The target is a putative pre-16S rRNA nuclease from Arenimonas.

Target sequence: MAWQQAGVLTVLAFDVGARRTGVAVGNSLSGTARPVGILDVHEAGPDWPALDAWMRDWMPDGLVVGNPLTQDGDNQPARDKAIRFARALQQRYGKPISFMDERNSSIEAAQRFAESRARGEAKRHQADQLDAWAAVIILERWFQQPHNRTELDAIA

Starting minibinder sequence: QILSPEEYEKEKLKRKLEILAKLFKKLAEEGKLTKEERELFKLGRFFLDEDISLEFLEDLLRRFEKALRKRKKRKKKR

Predicted structure:
Amino acid sequence: MAWQQAGVLTVLAFDVGARRTGVAVGNSLSGTARPVGILDVHEAGPDWPALDAWMRDWMPDGLVVGNPLTQDGDNQPARDKAIRFARALQQRYGKPISFMDERNSSIEAAQRFAESRARGEAKRHQADQLDAWAAVIILERWFQQPHNRTELDAIA
Amino acid sequence: QILSPEEYEKEKLKRKLEILAKLFKKLAEEGKLTKEERELFKLGRFFLDEDISLEFLEDLLRRFEKALRKRKKRKKKR
């Protein structure tokens, strides 16, 4: 599965969590991303109708999934979950899937969320938005650091 | 609410962009957009919700209008 070679990329990014997945959208022309929302993940799987609606709304050229590594790189269950999610995305949508290292992204996301609250831009019920801000960080790193991208098709 | 003249002009143009983006979205869902029209939809949809300059917004709208003129010409050749 190959990424579009010409034109501007629109990309959705995902920060896979235990029960919820943060979603962000970004654009290669600006190199910026913003939160879209939280994708609920039930025992039966993700909320596909909600994600289908976002896929139609944004028409992304490809998708980015955070690669959840610890500082020691020892986080196999979270990595396996992220890989399973990415393969489900590939199967359903047929879009190229890339991974981006998310080490320290939660720290940066928490920092940006706290700054947003201090300025009055974040609402009281936006604690759930932290995961969406983590997805923003992941996607902005993906734009900025092309050498640190890993394609799903390259993973055994 | 009282908008500055620039803010008022931006709001008018954003409403036009929103209408055009919705039209192109419907066409995309029906499989009727060309590759170039899909690129334009992606730009319009993303930047509709951004704080962009009036100049950039005018350029986006000009591109949509050009695409519509091309589309009308294709329909007439049928």
């Amino acid at each position: 599965m190959a990424w579009q070679q010409a034109g501007v990329l629109t990309v959705l990014a995902f920060d896979v969590g235990a029960r919820r997945t943060g979603v962000a959208v970004g654009n290669s022309l600006s190199g910026t991303a913003r939160p879209v929302g939280i994708l609920d993940v039930h025992e039966a799987g993700p909320d596909w109708p909600a994600l289908d609606a976002w896929m139609r709304d944004w028409m992304p050229d490809g998708l980015v999934v955070g690669n959840p590594l610890t500082q020691d790189g020892d986080n196999q269950p979270a990595r396996d979950k992220a890989i399973r999610f990415a393969r489900a995305l590939q199967q359903r949508y047929g879009k190229p899937i890339s991974f981006m290292d998310e080490r320290n992204s939660s720290i940066e996301a928490a920092q940006r969320f706290a700054e947003s609250r201090a300025r009055g831009e974040a609402k009281r019920h936006q604690a759930d938005q932290l995961d969406a801000w983590a997805a923003v960080i992941i996607l902005e790193r993906w734009f900025q650091q092309p050498h640190n991208r890993t394609e799903l098709d390259a993973i055994a | 609410q009282i908008l500055s003249p620039e803010e008022y002009e931006k709001e008018k143009l954003k409403r036009k962009l929103e209408i055009l983006a919705k039209l192109f979205k419907k066409l995309a869902e029906e499989g009727k957009l060309t590759k170039e029209e899909r690129e334009l939809f992606k730009l319009g949809r993303f930047f509709l919700d951004e704080d962009i300059s009036l100049e950039f917004l005018e350029d986006l709208l000009r591109r949509f209008e050009k695409a519509l003129r091309k589309r009308k010409k294709r329909k007439k050749k049928r």

All structures and changes in binding described here are computed predictions, not measurements.

The first mutant combines E39→D, F46→R and F47→Y in the binder's second helix, and is predicted to bind less tightly than the starting design. Before replacement, E39 hydrogen bonds to target Q4, F46 lies against target V25, G26, N27 and R34, and F47 rests on target N27, L29 and S30. The mutant cannot be placed reliably on the target, so its contacts are unknown. Arginine at position 46 would bring a positive charge near R34, a plausible cost, but the three replacements cannot be judged separately.

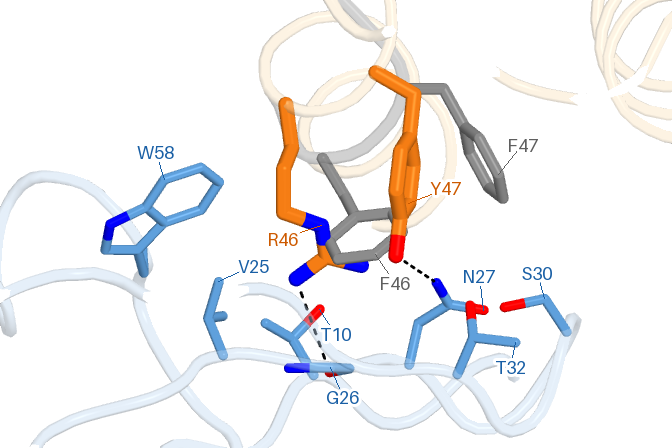
Binder replacements F46→R and F47→Y near target V25, G26, N27 and S30, with old side chains in gray, new ones in orange and target residues in blue. Each close-up shows one of several predicted models, with close polar atoms joined by dashes; the description keeps to bonds found in a majority of the models.

For R45→W, also in the second helix, the predicted outcome is, in a word, better. The arginine forms a salt bridge with target D57 and leans on target W58, but sits close to the like charge of target R34. Tryptophan keeps the contact with W58 and hydrogen bonds to the backbone of D57. A neutral ring bearing a hydrogen bond donor probably suits this site because it offers both packing and a polar contact without repelling R34. Nearby, binder K25 trades its salt bridge with D57 for a hydrogen bond to the backbone of target R56, while binder R38 gains a hydrogen bond to the backbone of target M59 and a salt bridge with target D61. This mutant becomes the running best.

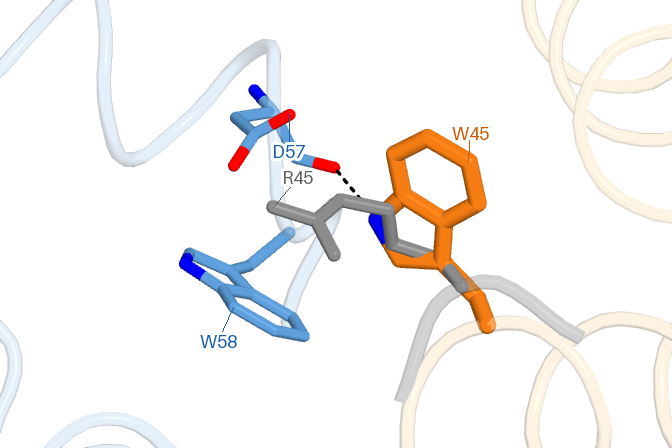
Binder replacement R45→W beside target D57 and W58.

When Q1→N, Y8→R and R63→Q are made together, predicted binding goes up. These positions lie at the binder's N-terminus, in its first helix and in its third helix, and none touches the target consistently before or after. The only change noted at the interface is that binder K42 stops packing against target V8, so the contacts do not explain the gain. All three replacements are carried forward.

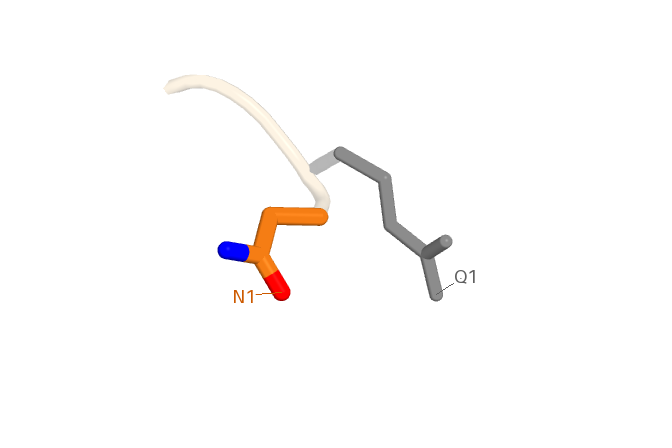
Binder replacement Q1→N, with the old binder laid onto the new pose and no target residue close enough to draw.

The binder with W45→L and K75→E is a far weaker predicted hit than the running best, and yields no dependable model of the complex. K75, in the third helix, has no lasting contact to lose. Suspicion therefore falls on position 45, where leucine remains hydrophobic but has neither a flat ring to lay against target W58 nor a side-chain donor for the backbone of target D57. An effect of the charge reversal at position 75 cannot be excluded.

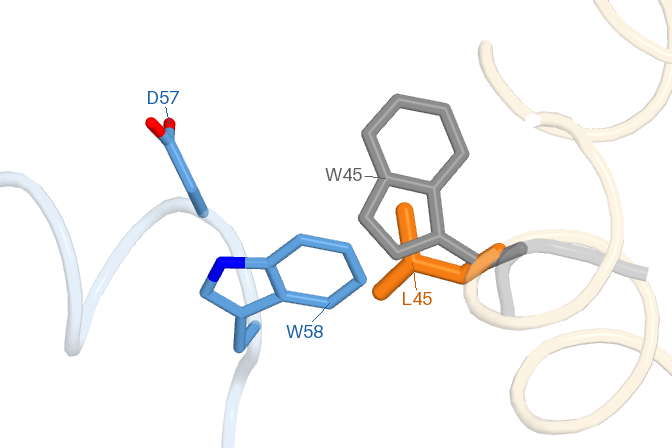
Binder replacement W45→L beside target D57 and W58.

With I19→P, K26→E and L54→P, the modelled grip on the target is tighter than before. Positions 19 and 26 belong to the binder's first helix and position 54 to its third, and neither the old nor the new residues engage the target steadily. Binder F56 regains a contact with target L29 that the starting design had. Proline usually disturbs a helix, so a small rearrangement of the binder is conceivable, but the cause of the gain is uncertain. This mutant is the new running best.

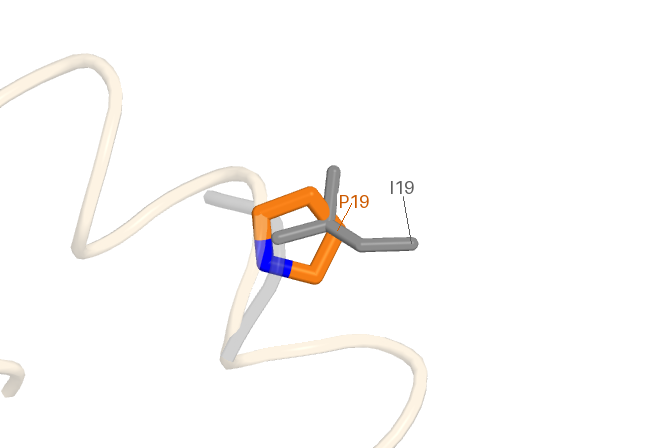
Binder replacement I19→P, with no target residue close enough to draw.

The mutant carrying W45→H and D49→N, both in the second helix, is predicted to bind about as tightly as the running best. Histidine preserves the hydrogen bond to the backbone of target D57 and packs against both D57 and W58, which suggests that a smaller ring with a donor can do much of tryptophan's work. Asparagine at position 49 gives up the salt bridge with target R34 and only grazes that residue, while binder K25 recovers its salt bridge with D57. Gains and losses may be cancelling here. Neither replacement is kept.

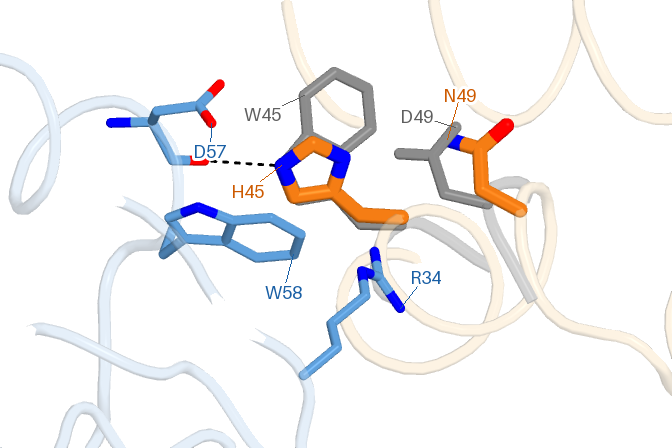
Binder replacements W45→H and D49→N near target R34, D57 and W58.

The predicted verdict on F56→S is much worse. From the binder's third helix, the phenylalanine rests against L29 in a target loop, and with serine in its place no convincing complex emerges. Because this replacement is made alone, the loss can be assigned to position 56. A small polar side chain presumably cannot cover the leucine, and it may also weaken packing among the binder's own helices.

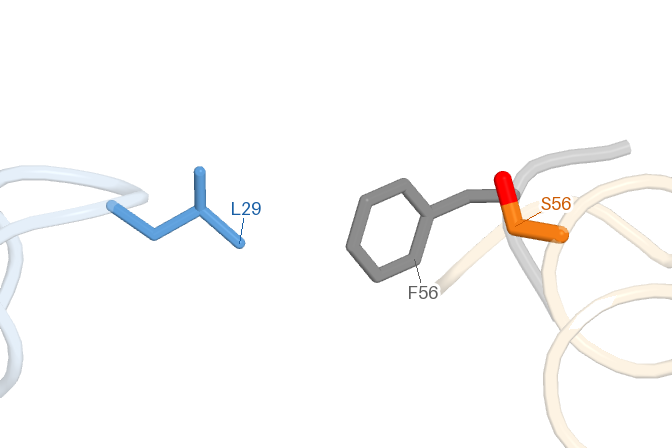
Binder replacement F56→S beside target L29.

If A28→P is made in the first helix, predicted binding falls sharply. The alanine fits against target M59, whereas the proline mutant has no well-defined position on the target. Proline lacks the amide hydrogen that a helix needs and may distort the segment that presents binder K25 and A28. The prolines already accepted at positions 19 and 54 differ in lying away from the interface.

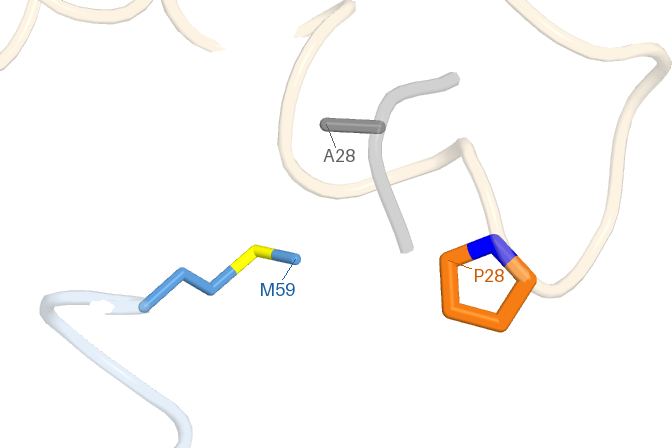
Binder replacement A28→P beside target M59, with the mutant laid onto the earlier design's pose.

Combining E29→D, E39→D and F46→A gives a much weaker predicted hit, whose arrangement on the target is unresolved. Binder E29, in the first helix, only brushes target R56 and M59. E39 has more to lose, since in the running best it hydrogen bonds to target Q4 and the backbone of V8 and lies against G7, contacts that the shorter aspartate might not reach. Alanine at position 46 removes the ring covering the target strand at V25, G26 and N27. Either change could account for the decline.

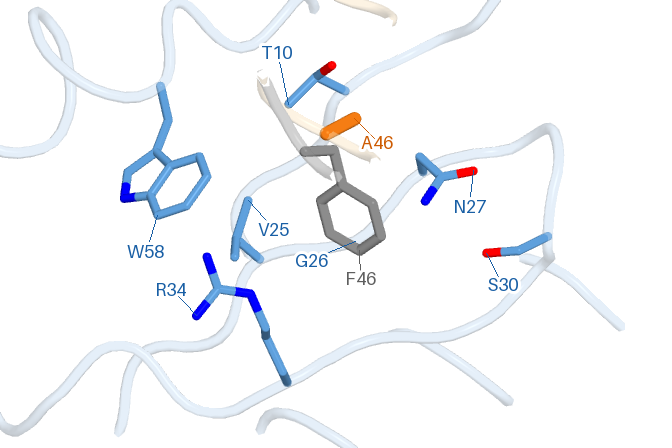
Binder replacement F46→A near target V25, G26, N27 and R34.

With R38→M, E39→D and F46→R, all in the second helix, the expected grip is far looser than before, and the model settles on no trustworthy complex. Methionine can reproduce neither the salt bridge from R38 to target D61 nor its side-chain hydrogen bond to the backbone of target M59. The other two replacements repeat those of the first mutant. With three contacting residues changed at once, the loss cannot be apportioned.

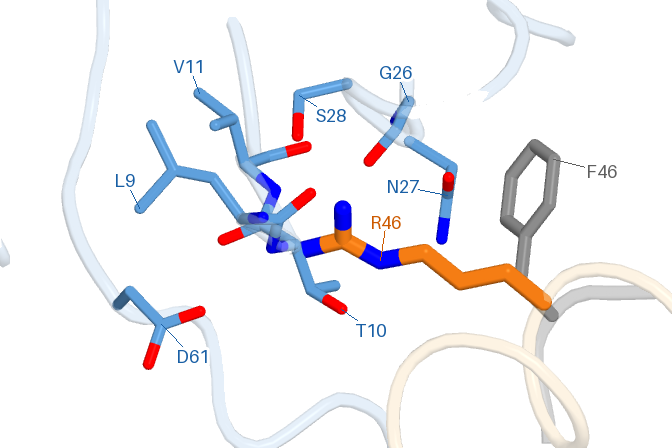
Binder replacement F46→R near target T10, G26, N27 and D61, with the mutant laid onto the earlier design's pose.

The mutant with E65→D and R69→K is predicted to bind more tightly than the running best. Both replacements conserve charge in the third helix, and neither position has a steady partner on the target before or after. Binder K25 re-forms its hydrogen bond to the backbone of target R56, which may contribute, although the contacts do not show how these replacements would bring that about. Both are retained in the running best.

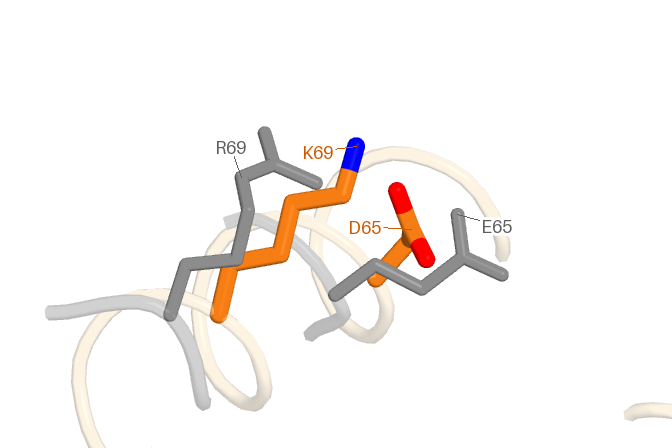
Binder replacements E65→D and R69→K, with no target residue close enough to draw.

For A28→H with W45→L, the prediction comes down to much worse, with no credible placement on the target. In the running best, W45 now adds a hydrogen bond from its own backbone to target R124, alongside its contacts with D57 and W58. Leucine again removes the ring and its donor, while histidine puts a bulkier group where alanine meets target M59. Both may contribute.

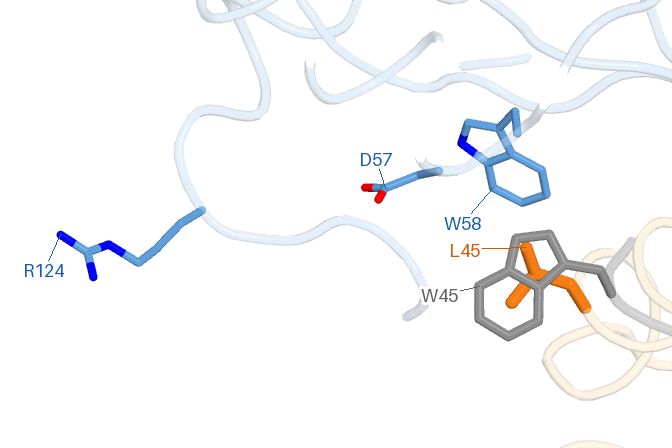
Binder replacement W45→L near target D57, W58 and R124.

When A28→H is paired with R38→K, predicted binding goes down. The histidine is accommodated, keeping the contact with target M59 and adding a hydrogen bond to the backbone of target R56, but binder K25 loses its own bond to that backbone and shifts to a salt bridge with target D57. Lysine at position 38 merely packs against M59, without arginine's backbone hydrogen bond or its salt bridge to target D61, so positive charge alone seems insufficient. Binder E39 also loses its bond to target Q4, and binder E29 and E39 come near the like charges of D57 and D61, respectively.

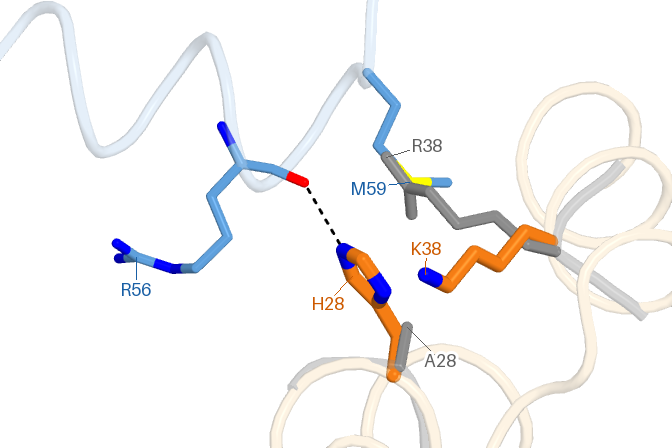
Binder replacements A28→H and R38→K near target R56 and M59, with the old binder laid onto the new pose.

The binder bearing K35→E, W45→L and K66→E is a far weaker computed hit than the running best, and its contacts cannot be established. The two lysines, in the second and third helices, make no regular contact with the target, although reversing both changes the binder's net charge considerably. The simplest reading is again that leucine cannot replace tryptophan against target D57 and W58.

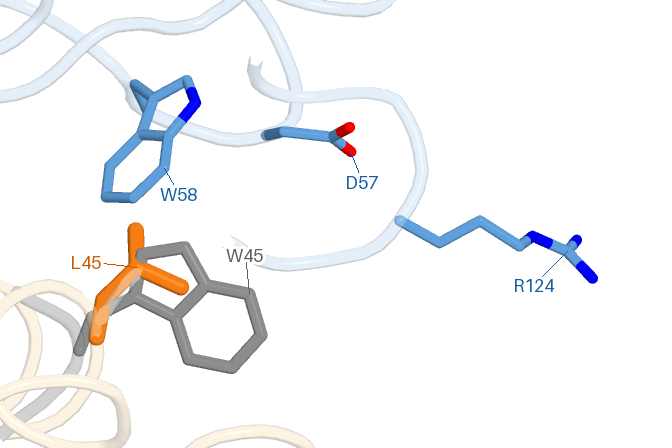
Binder replacement W45→L, shown with target D57, W58 and R124.

With A28→H, W45→L and L68→I, the predicted grip is much looser than before, and again no reliable complex is found. Binder L68 lies in the third helix without a steady target contact, and its replacement does not rescue the other two. Leucine at position 45 has now accompanied a large predicted loss with several different partners, which implicates it strongly even though it has not been tested alone.

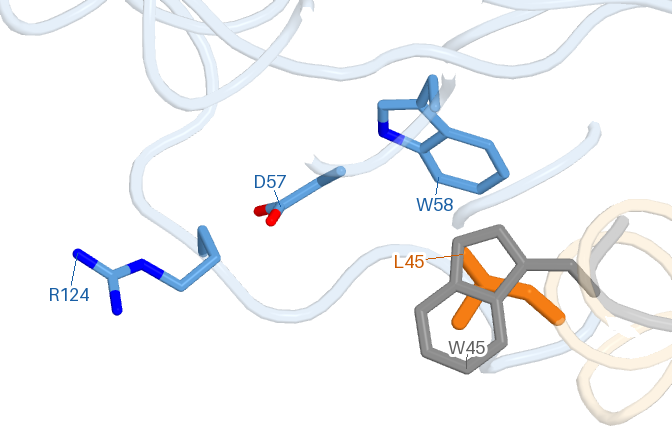
Target D57, W58 and R124 around the binder replacement W45→L.

The mutant combining A28→H and E39→Q is predicted to bind far less tightly than the running best. Histidine again touches target M59 and bonds to the backbone of R56, with the same shift of binder K25 toward target D57. Glutamine, though nearly the size of glutamate, keeps none of its steady contacts with target Q4, G7 and V8, and binder K42 also lets go of Q4. This suggests that the carboxylate helps organize the contacts with this target loop, although the histidine may share responsibility.

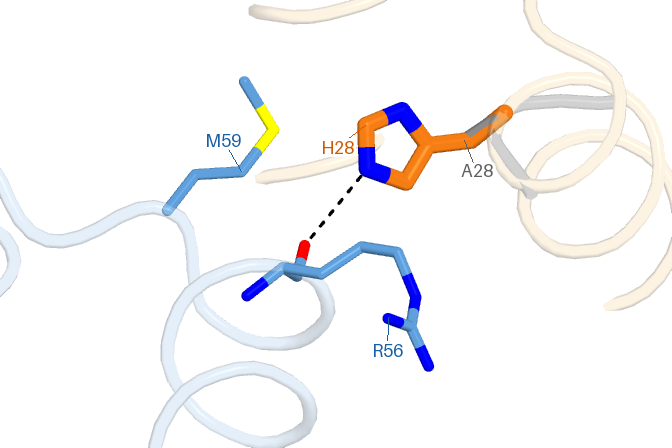
Binder replacement A28→H near target R56 and M59, with the old binder laid onto the new pose.

The computed outcome of F46→V is, in short, much worse, and the mutant finds no well-supported position on the target. The phenylalanine spreads over target V25, G26, N27 and R34, and its backbone hydrogen bonds to R34. Valine is hydrophobic too, but is probably too short to cover this surface, and its branched side chain is less favorable in a helix. This single replacement shows that position 46 matters in its own right, in keeping with the predicted losses of the mutants containing arginine or alanine there.

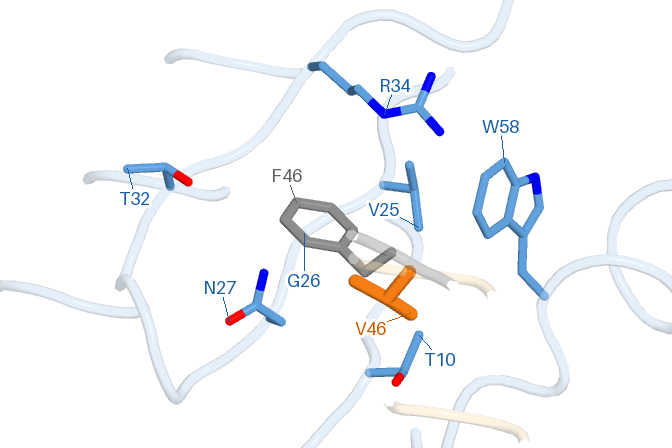
Binder replacement F46→V near target V25, G26, N27 and R34.

The best design overall carries Q1→N, Y8→R, I19→P, K26→E, R45→W, L54→P, R63→Q, E65→D and R69→K. It is predicted to bind far better than the starting design, through a confidently modelled interface. Of these replacements, only R45→W is in steady contact with the target.

Final minibinder sequence: NILSPEEREKEKLKRKLEPLAKLFKELAEEGKLTKEERELFKLGWFFLDEDISPEFLEDLLRQFDKALKKRKKRKKKR

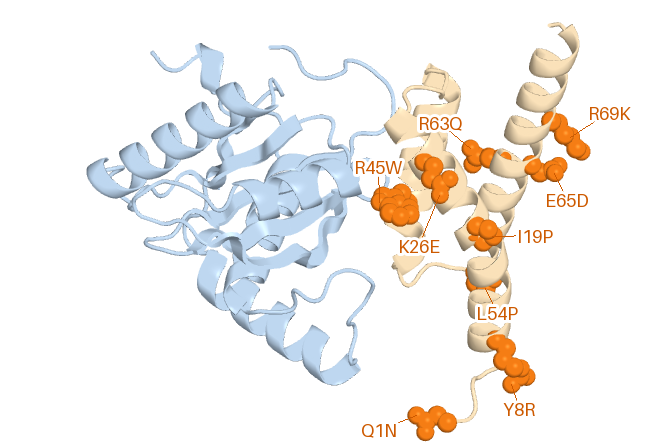
The final complex, with the target in pale blue, the binder in pale orange and side chains that differ from the start as orange spheres.

Against this target, the predictions favor an interface centered on the binder's second helix, with phenylalanine at position 46 over the target's V25 to N27 strand. Position 45 is best served by a ring that can pack on target W58 and donate a hydrogen bond to the backbone of D57, with tryptophan the best supported and histidine a possible alternative. From the flanking helices, F56 supplies a large hydrophobic contact with target L29, and A28 a compact, helix-compatible one with M59. Binder F41, L43 and F47 add further packing, though none is tested alone.

Around this center, the predictions favor arginine at position 38 for target D61 and the M59 backbone, and glutamate at position 39 for the loop from Q4 to V8, both on the evidence of combined replacements. Binder K25 and K42 supply further hydrogen bonds, and the acidic D49 and E50 complement target R34, although a mutant lacking the charge at 49 is predicted to hold its ground. They disfavor small or positively charged residues at 46, leucine at 45, serine at 56, proline and possibly histidine at 28, and even conservative replacements at 38 and 39. Positions away from the interface appear more open to change, but the contacts offer no clear rule for the gains predicted there.